Side-chain recognition between a nanobody and a Gallaecimonas DUF3630 protein

A surface that mixes oily and charged groups poses a double problem: a partner must cover the nonpolar side chains without leaving the neighbouring charges stripped of water and unpaired. The largely helical site on this DUF3630 domain-containing protein from Gallaecimonas is such a surface, with aromatic rings and leucines lying among glutamates and lysines.

Target sequence: MAFDQDNATLLLPLDTDWERFADDIQPWLARLELTVLRQESGADRHQWWVSFEGTELRLEYEDLSASTWLAAEDDEGLEVLAFLAKWAKLG

Starting nanobody: EVQLVESGGGLVQPGGSLTLSCAASGFFPSLPIMAWYRQAPGKKRELVAGILLERFAMYMDSVKGRFTISRDNAKNSVYLQMNSLRAEDTAVYYCATGDLNSLDNFDVWGQGTLVTVSS

In silico complex, binder last:
Amino acid sequence: MAFDQDNATLLLPLDTDWERFADDIQPWLARLELTVLRQESGADRHQWWVSFEGTELRLEYEDLSASTWLAAEDDEGLEVLAFLAKWAKLG
Amino acid sequence: EVQLVESGGGLVQPGGSLTLSCAASGFFPSLPIMAWYRQAPGKKRELVAGILLERFAMYMDSVKGRFTISRDNAKNSVYLQMNSLRAEDTAVYYCATGDLNSLDNFDVWGQGTLVTVSS
Repeated sequence: MAFDQDNATLLLPLDTDWERFADDIQPWLARLELTVLRQESGADRHQWWVSFEGTELRLEYEDLSASTWLAAEDDEGLEVLAFLAKWAKLG
Repeated sequence: EVQLVESGGGLVQPGGSLTLSCAASGFFPSLPIMAWYRQAPGKKRELVAGILLERFAMYMDSVKGRFTISRDNAKNSVYLQMNSLRAEDTAVYYCATGDLNSLDNFDVWGQGTLVTVSS
């Protein structure tokens, strides 16, 4: 799990693919207490909007990099990402 | 520099409630995260709850719905409201604070306050 302050992203250590993503992400949604607001999927990616206690984040999956990450939209979201990263590391 | 002092521990019956306090003193920079840990005899110290600023809280599953963490920056204090206490909640409770630059530790720890849940 890698937090990138400059790009406002939290990389999740999820080994998944496009077809398994919706199932494989569920333990992470529960662990980080994220509520799914909206889902969009393209041919090679997923883009979900999620909420942590009223702060909206984007949850992204991309086939090319086989990567899953959370992205913040503003400064509050960045602090929330850092807190979630710390919580997941500690817990 | 910064010191954390826990208080409010004591003996309480199962099903009871207790409020722990953690006061910060000394030269105190604004640190964004506060957490409570606990350590039962012969066990490793374990995370209980964390709070970002005065708003964003997270809890371990063993205490969700029973404990509430809160923070009052005007008083430089963090609280842990413990309800529906069980024998397994018996432990020394520690508060800790730190910044978001280090993901795997905290900078400052308190000395602890003992909570005993017994009939």

All structures and binding effects here are computed by a model, not measured. Numbering runs sequentially along each chain and follows no antibody scheme.

At the outset, the binder's CDR2 loop covers target Phe52, Val80 and Phe83, while CDR3 lies along the target helix from Ala82 to Leu90. Every swap is made in the binder, and each mutant is compared with the reference, the best design up to that point.

1. The first mutant combines I33F and R55Y. In CDR1, Ile33 rests against target Phe83 and Lys86; in CDR2, Arg55 pairs with target Glu76 and hydrogen-bonds to the backbone of target Glu53. Computed binding goes down. Phe33 additionally reaches target Leu90, but Tyr55 only grazes Glu53, and binder Leu52 leaves target Val80. The added packing probably cannot repay the lost polar bonds.

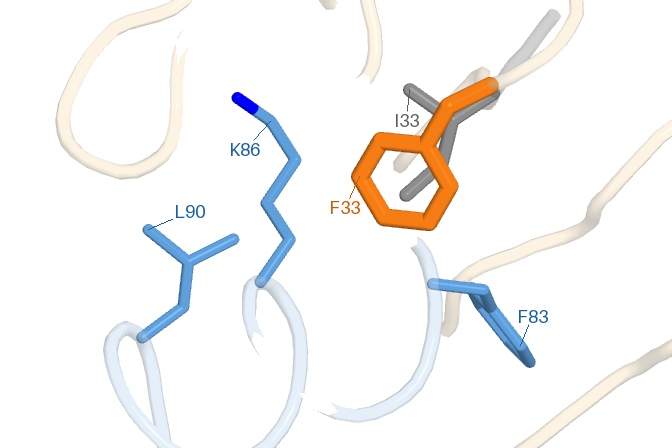
The I33F swap beside target Phe83, Lys86 and Leu90, with the old side chain gray, the new one orange and target residues blue. The close-ups each come from a single predicted structure, whose polar contacts are dashed; the text goes by what most predictions agree on, which may be fewer bonds.

2. I33D is paired with F56I. Ile33 touches target Phe83 and Lys86, and the CDR2 ring of Phe56 sits among target Phe52, Glu53, Glu76, Val80 and Phe83. The predicted loss is large. No reliable complex emerges, so new contacts cannot be read. A charge beside Phe83 and a smaller side chain at binder position 56 are both plausible causes.

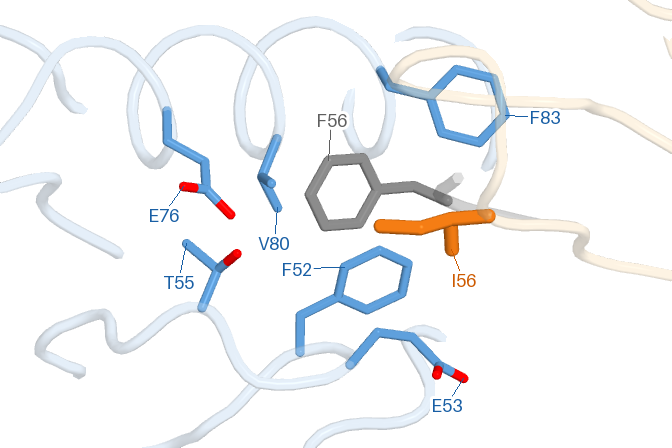
F56I among target Phe52, Glu53, Glu76, Val80 and Phe83.

3. F56H alters the same ring, while L103S replaces a CDR3 leucine lying on target Ala85, Lys86 and Lys89. This mutant is a poorer predicted binder. His56 contacts target Phe52 and hydrogen-bonds to Glu53 but misses Val80 and Phe83, and Ser103 merely brushes target Lys86. Binder Arg55 and Ala57 also lose their bonds to Glu53. Both smaller, polar residues seem to leave nonpolar surface uncovered.

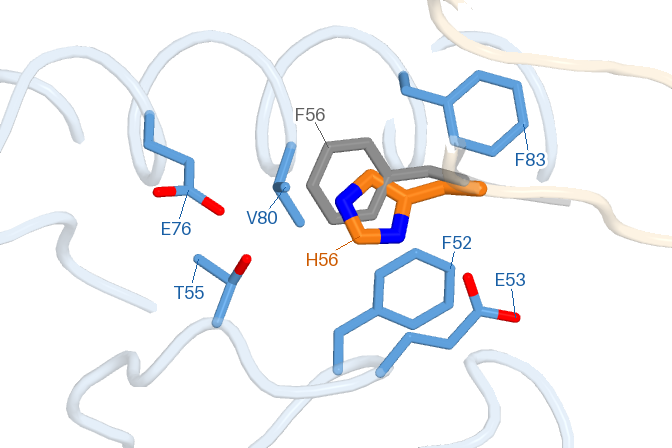
F56H with target Phe52, Glu53, Val80 and Phe83.

4. I51T and L52I change neighbours in CDR2. Ile51 hardly reaches target Phe83, whereas Leu52 presses on target Glu79, Val80 and Phe83. Computed binding goes down sharply, and the model cannot place the binder with confidence. Although these swaps look mild, moving a branch point may spoil the fit, or threonine may support the loop less well.

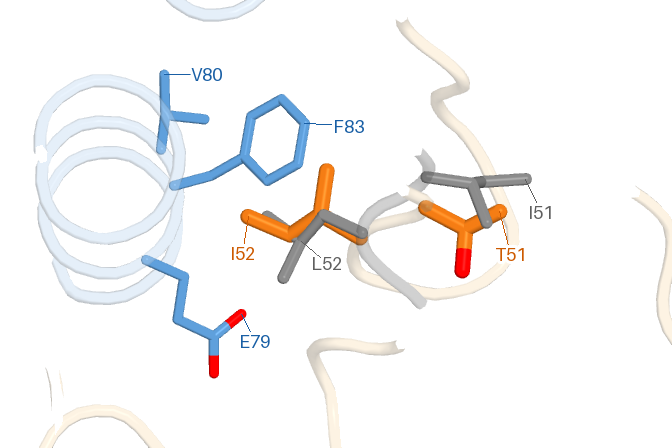
L52I and I51T near target Glu79, Val80 and Phe83.

5. L103F and N105D both fall in CDR3, where Leu103 covers target Ala85, Lys86 and Lys89, and the Asn105 backbone bonds to Lys86. The mutant comes out behind in the prediction. Phe103 moves to target Phe3 and Ala82, Asp105 keeps the backbone bond, and binder Asp104 gains a salt bridge to target Lys89. The ring may fit the helix less well, or the added charge may be costly.

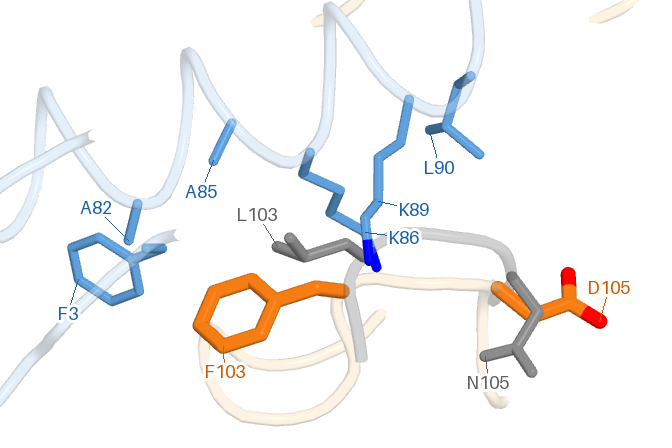
L103F and N105D with target Phe3, Ala82, Ala85, Lys86 and Lys89.

6. I33W and N105Q enlarge the isoleucine on target Phe83 and Lys86 and the asparagine whose backbone bonds to that lysine. The mutant scores far below the reference, with no dependable bound arrangement. Tryptophan may be too bulky for the space, though the glutamine cannot be excluded as a cause.

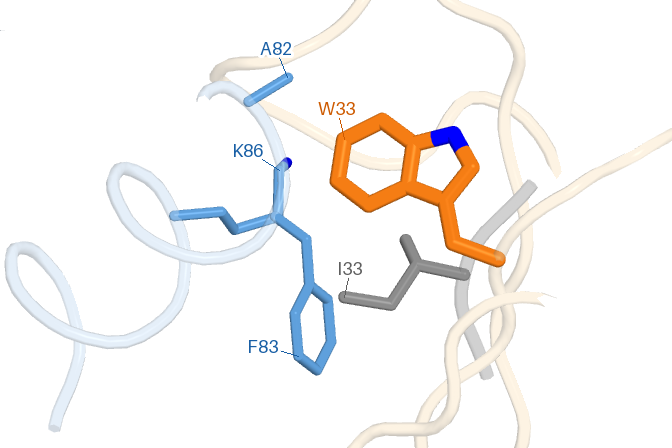
I33W beside target Ala82, Phe83 and Lys86.

7. F56R and S102E introduce charges. Phe56 occupies the target's pocket around Phe52 and Phe83, and in CDR3 the Ser102 backbone bonds to target Lys86. The result is a predicted loss. Arg56 bonds to target Thr55 and pairs with Glu76 but gives up Phe83, and the CDR2 hydrogen bonds to target Glu53 disappear. Glu102 retains the backbone bond. The new polar links apparently do not compensate for a disturbed CDR2 fit.

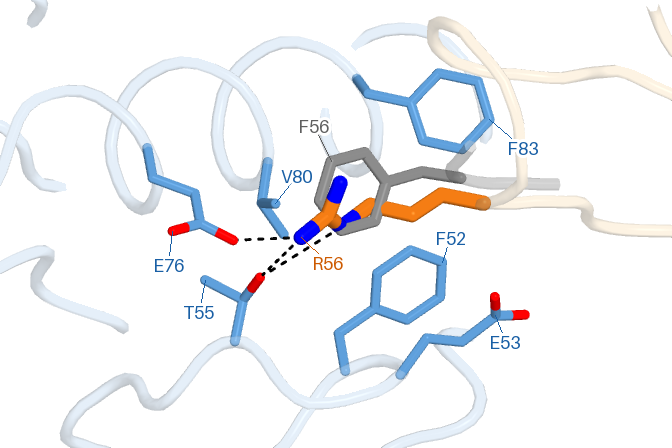
F56R with target Phe52, Thr55, Glu76, Val80 and Phe83.

8. F56Y comes with A57M. Phe56 fills the same pocket, and the adjacent Ala57 bonds through its backbone to target Glu53. Computed binding goes up, and this mutant becomes the reference. Tyr56 preserves the ring's packing and adds hydrogen bonds to target Thr55 and Glu76, while Met57 keeps the backbone bond. Elsewhere, binder Asp104 pairs with target Lys89 and binder Met60 leaves target Trp87. A hydroxyl-tipped ring plausibly suits this partly polar pocket, although Met57 may contribute.

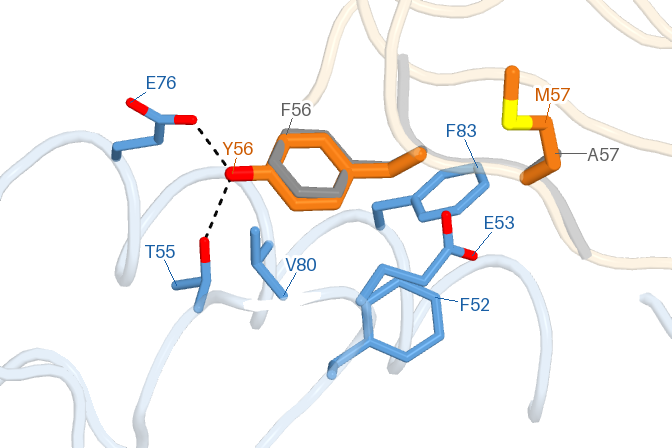
F56Y and A57M with target Phe52, Glu53, Thr55, Glu76 and Phe83.

9. M57A is combined with L103P. The Met57 backbone bonds to target Glu53, and Leu103 now rests on target Ala85 and Lys86. The mutant is a far poorer predicted binder. Ala57 holds the same bond, while Pro103 only skims target Lys89. Lost packing or an altered loop shape may matter in this setting, but the contacts do not explain so large a drop.

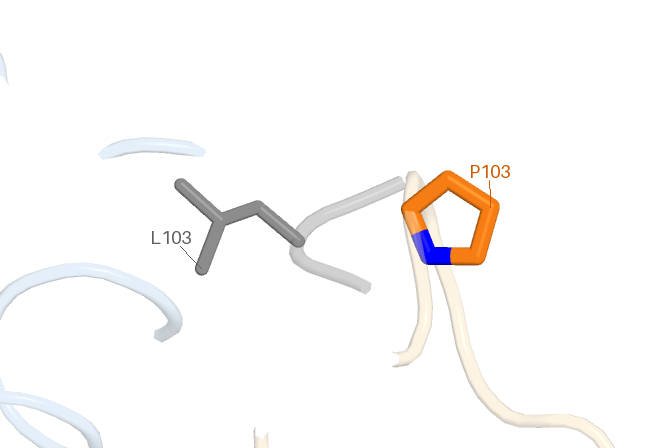
L103P, with the old binder laid onto the new pose and no target residue close enough to draw.

10. Y56F removes the hydroxyl that bonds to target Thr55 and Glu76, and N105D changes a residue whose backbone meets target Lys86. The mutant scores below the reference. Phe56 retains most of the packing without those hydrogen bonds, and Asp105 keeps its backbone contact. The missing hydroxyl is a likely reason, though the aspartate could share the blame.

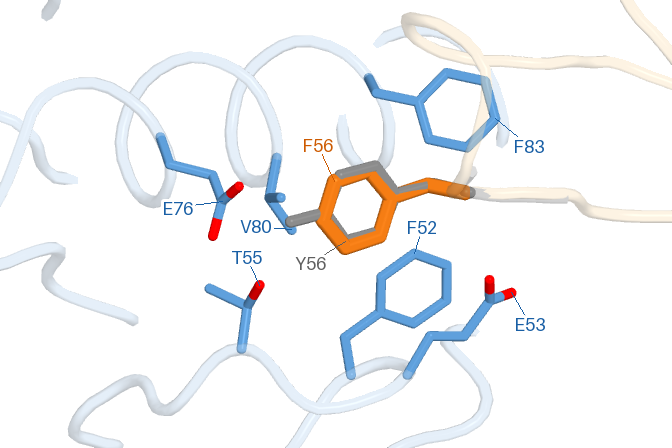
Y56F with target Phe52, Thr55, Glu76 and Phe83.

11. N101Y and L103P act on CDR3, where Asn101 scarcely touches target Gln5 and Leu103 lies on target Ala85 and Lys86. There is a predicted gain, and both swaps enter the reference. Tyr101 spreads over target Phe3, Gln5 and Ala82, and the Pro103 backbone bonds to target Lys89. Target Lys86 now bonds to the backbones of binder Asp99 and Asp104 instead of Asn105, and loses contact with binder Ile33. Comparison with mutant 9 suggests that proline's effect depends on its surroundings, here including a new aromatic anchor.

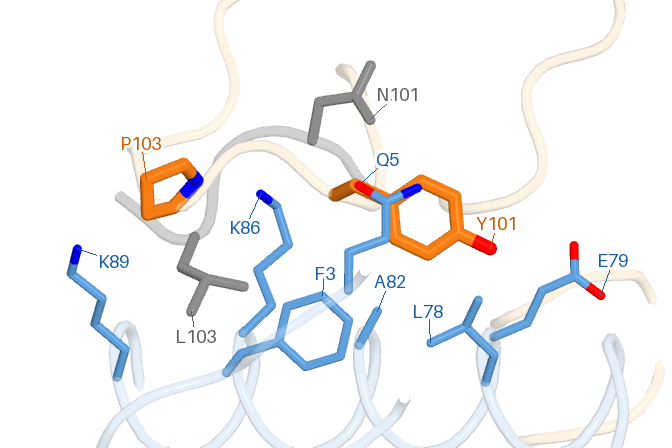
L103P and N101Y with target Phe3, Gln5, Ala82, Lys86 and Lys89.

12. L52E and M58D place acids in CDR2. Leu52 contacts target Glu79, Val80 and Phe83, and Met58 contacts target Glu33, Phe52, Phe83 and Trp87. The mutant comes out far behind in the prediction, and its placement is too uncertain to interpret. Carboxylates here would probably be both buried against aromatic rings and repelled by the target's glutamates.

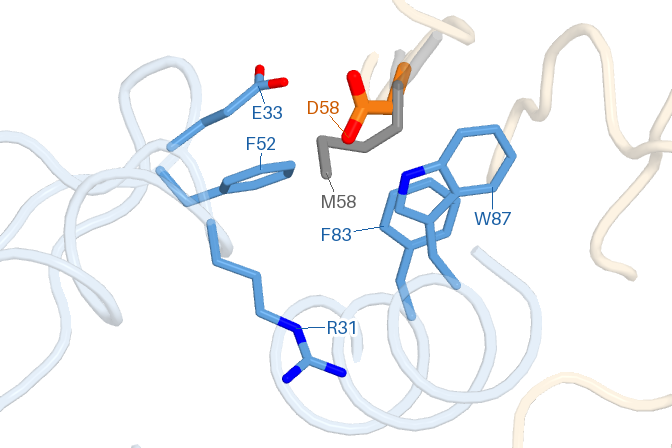
M58D among target Arg31, Glu33, Phe52, Phe83 and Trp87.

13. Y56F and Y101F each remove a hydroxyl. Tyr56 bonds to target Thr55 and Glu76, whereas Tyr101 simply lies against target Phe3, Gln5 and Ala82. Computed binding goes down. Both rings keep their packing, and Phe101 adds target Leu78, but the bonds from position 56 vanish. As in mutant 10, their absence is the likeliest explanation.

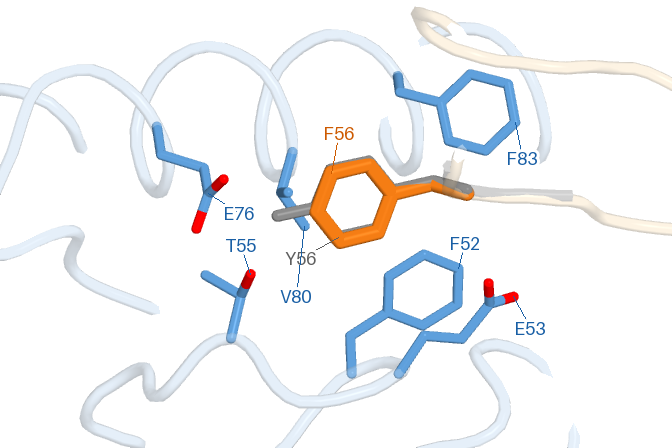
Y56F beside target Glu53, Thr55, Glu76 and Val80.

14. M57K and P103L replace residues that engage the target through their backbones, Met57 with target Glu53 and Pro103 with target Lys89. The mutant is a better predicted binder and becomes the reference. Lys57 keeps its backbone bond, and Leu103 trades proline's bond for packing against target Phe3, Ala85 and Lys86. That nonpolar cover may help, as may a positive charge near Glu53, although Lys57 forms no salt bridge.

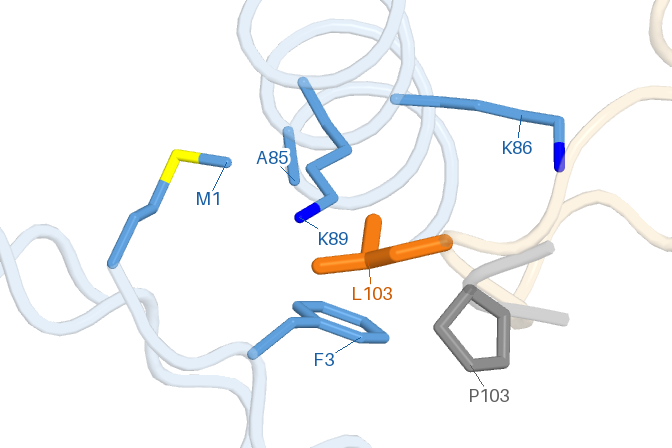
P103L with target Phe3, Ala85, Lys86 and Lys89.

15. D99G accompanies Y101F in CDR3. The Asp99 backbone bonds to target Lys86, and Tyr101 now covers target Phe3, Gln5, Leu78 and Ala82. Computed binding is essentially unchanged, so the reference stays. Gly99 makes the same bond, and Phe101 keeps the packing while adding target Glu79. Neither the acid at 99 nor the hydroxyl at 101 appears essential.

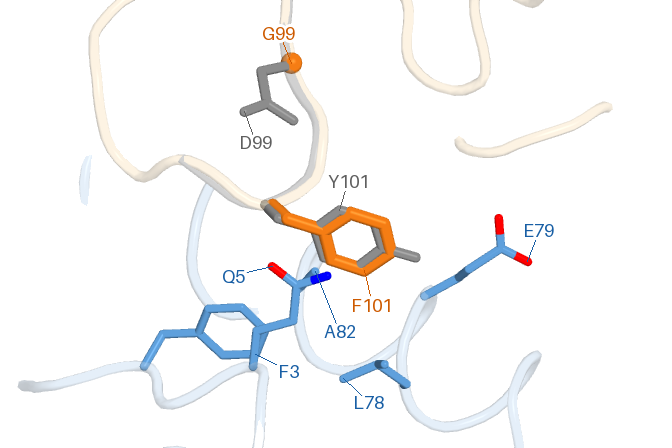
Y101F and D99G with target Phe3, Gln5, Leu78, Glu79 and Ala82.

16. I33M and D99Y change the isoleucine resting on target Phe83 and the aspartate whose backbone meets target Lys86. The mutant scores about level with the reference and is not kept. Met33 also reaches Lys86, Tyr99 preserves the backbone bond, and CDR3 extends its packing to target Glu79 and Lys89. These extra contacts seem to bring no net benefit.

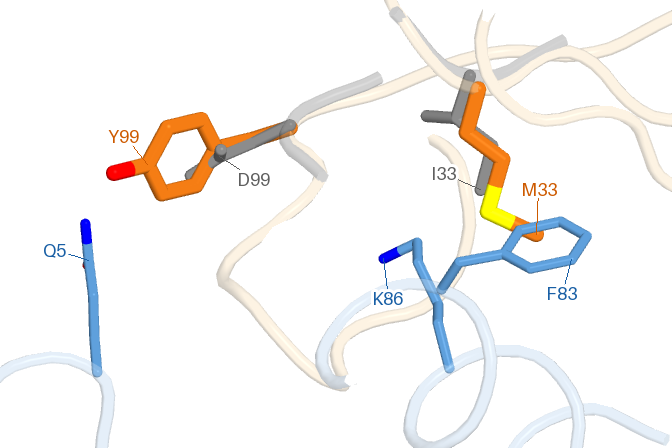
I33M and D99Y with target Gln5, Phe83 and Lys86.

The best design overall is mutant 14, which differs from the start by F56Y, A57K and N101Y. It is a far better predicted binder than the starting nanobody, and its interface is modelled with confidence.

Final nanobody: EVQLVESGGGLVQPGGSLTLSCAASGFFPSLPIMAWYRQAPGKKRELVAGILLERYKMYMDSVKGRFTISRDNAKNSVYLQMNSLRAEDTAVYYCATGDLYSLDNFDVWGQGTLVTVSS

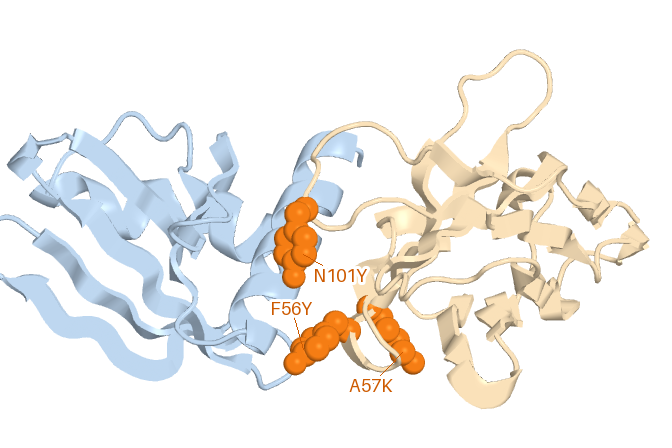
The final complex, with the target pale blue, the binder pale orange and side chains that differ from the start as orange spheres.

The predictions favor a binder that covers the target's nonpolar patches while pairing with their polar edges. In CDR2, this means Leu52 and Met58 around target Phe83, Arg55 opposite target Glu76, and a tyrosine at 56, whose ring fills the pocket as its hydroxyl reaches target Thr55 and Glu76. In CDR3, they favor an aromatic ring at 101 and leucine at 103, both against target Phe3, with backbone groups holding target Lys86. Binder position 33 suits a medium-sized nonpolar residue, and position 99 tolerates very different side chains. Lysine at 57 belongs to the best combination, though its own contribution is unresolved.

Because the swaps come in pairs, the cautions are inferences. The predictions argue against acids at binder positions 33, 52 and 58, very bulky residues at 33, reshaping positions 51 and 52 together, and giving up the ring's packing at 56 for polar bonds alone.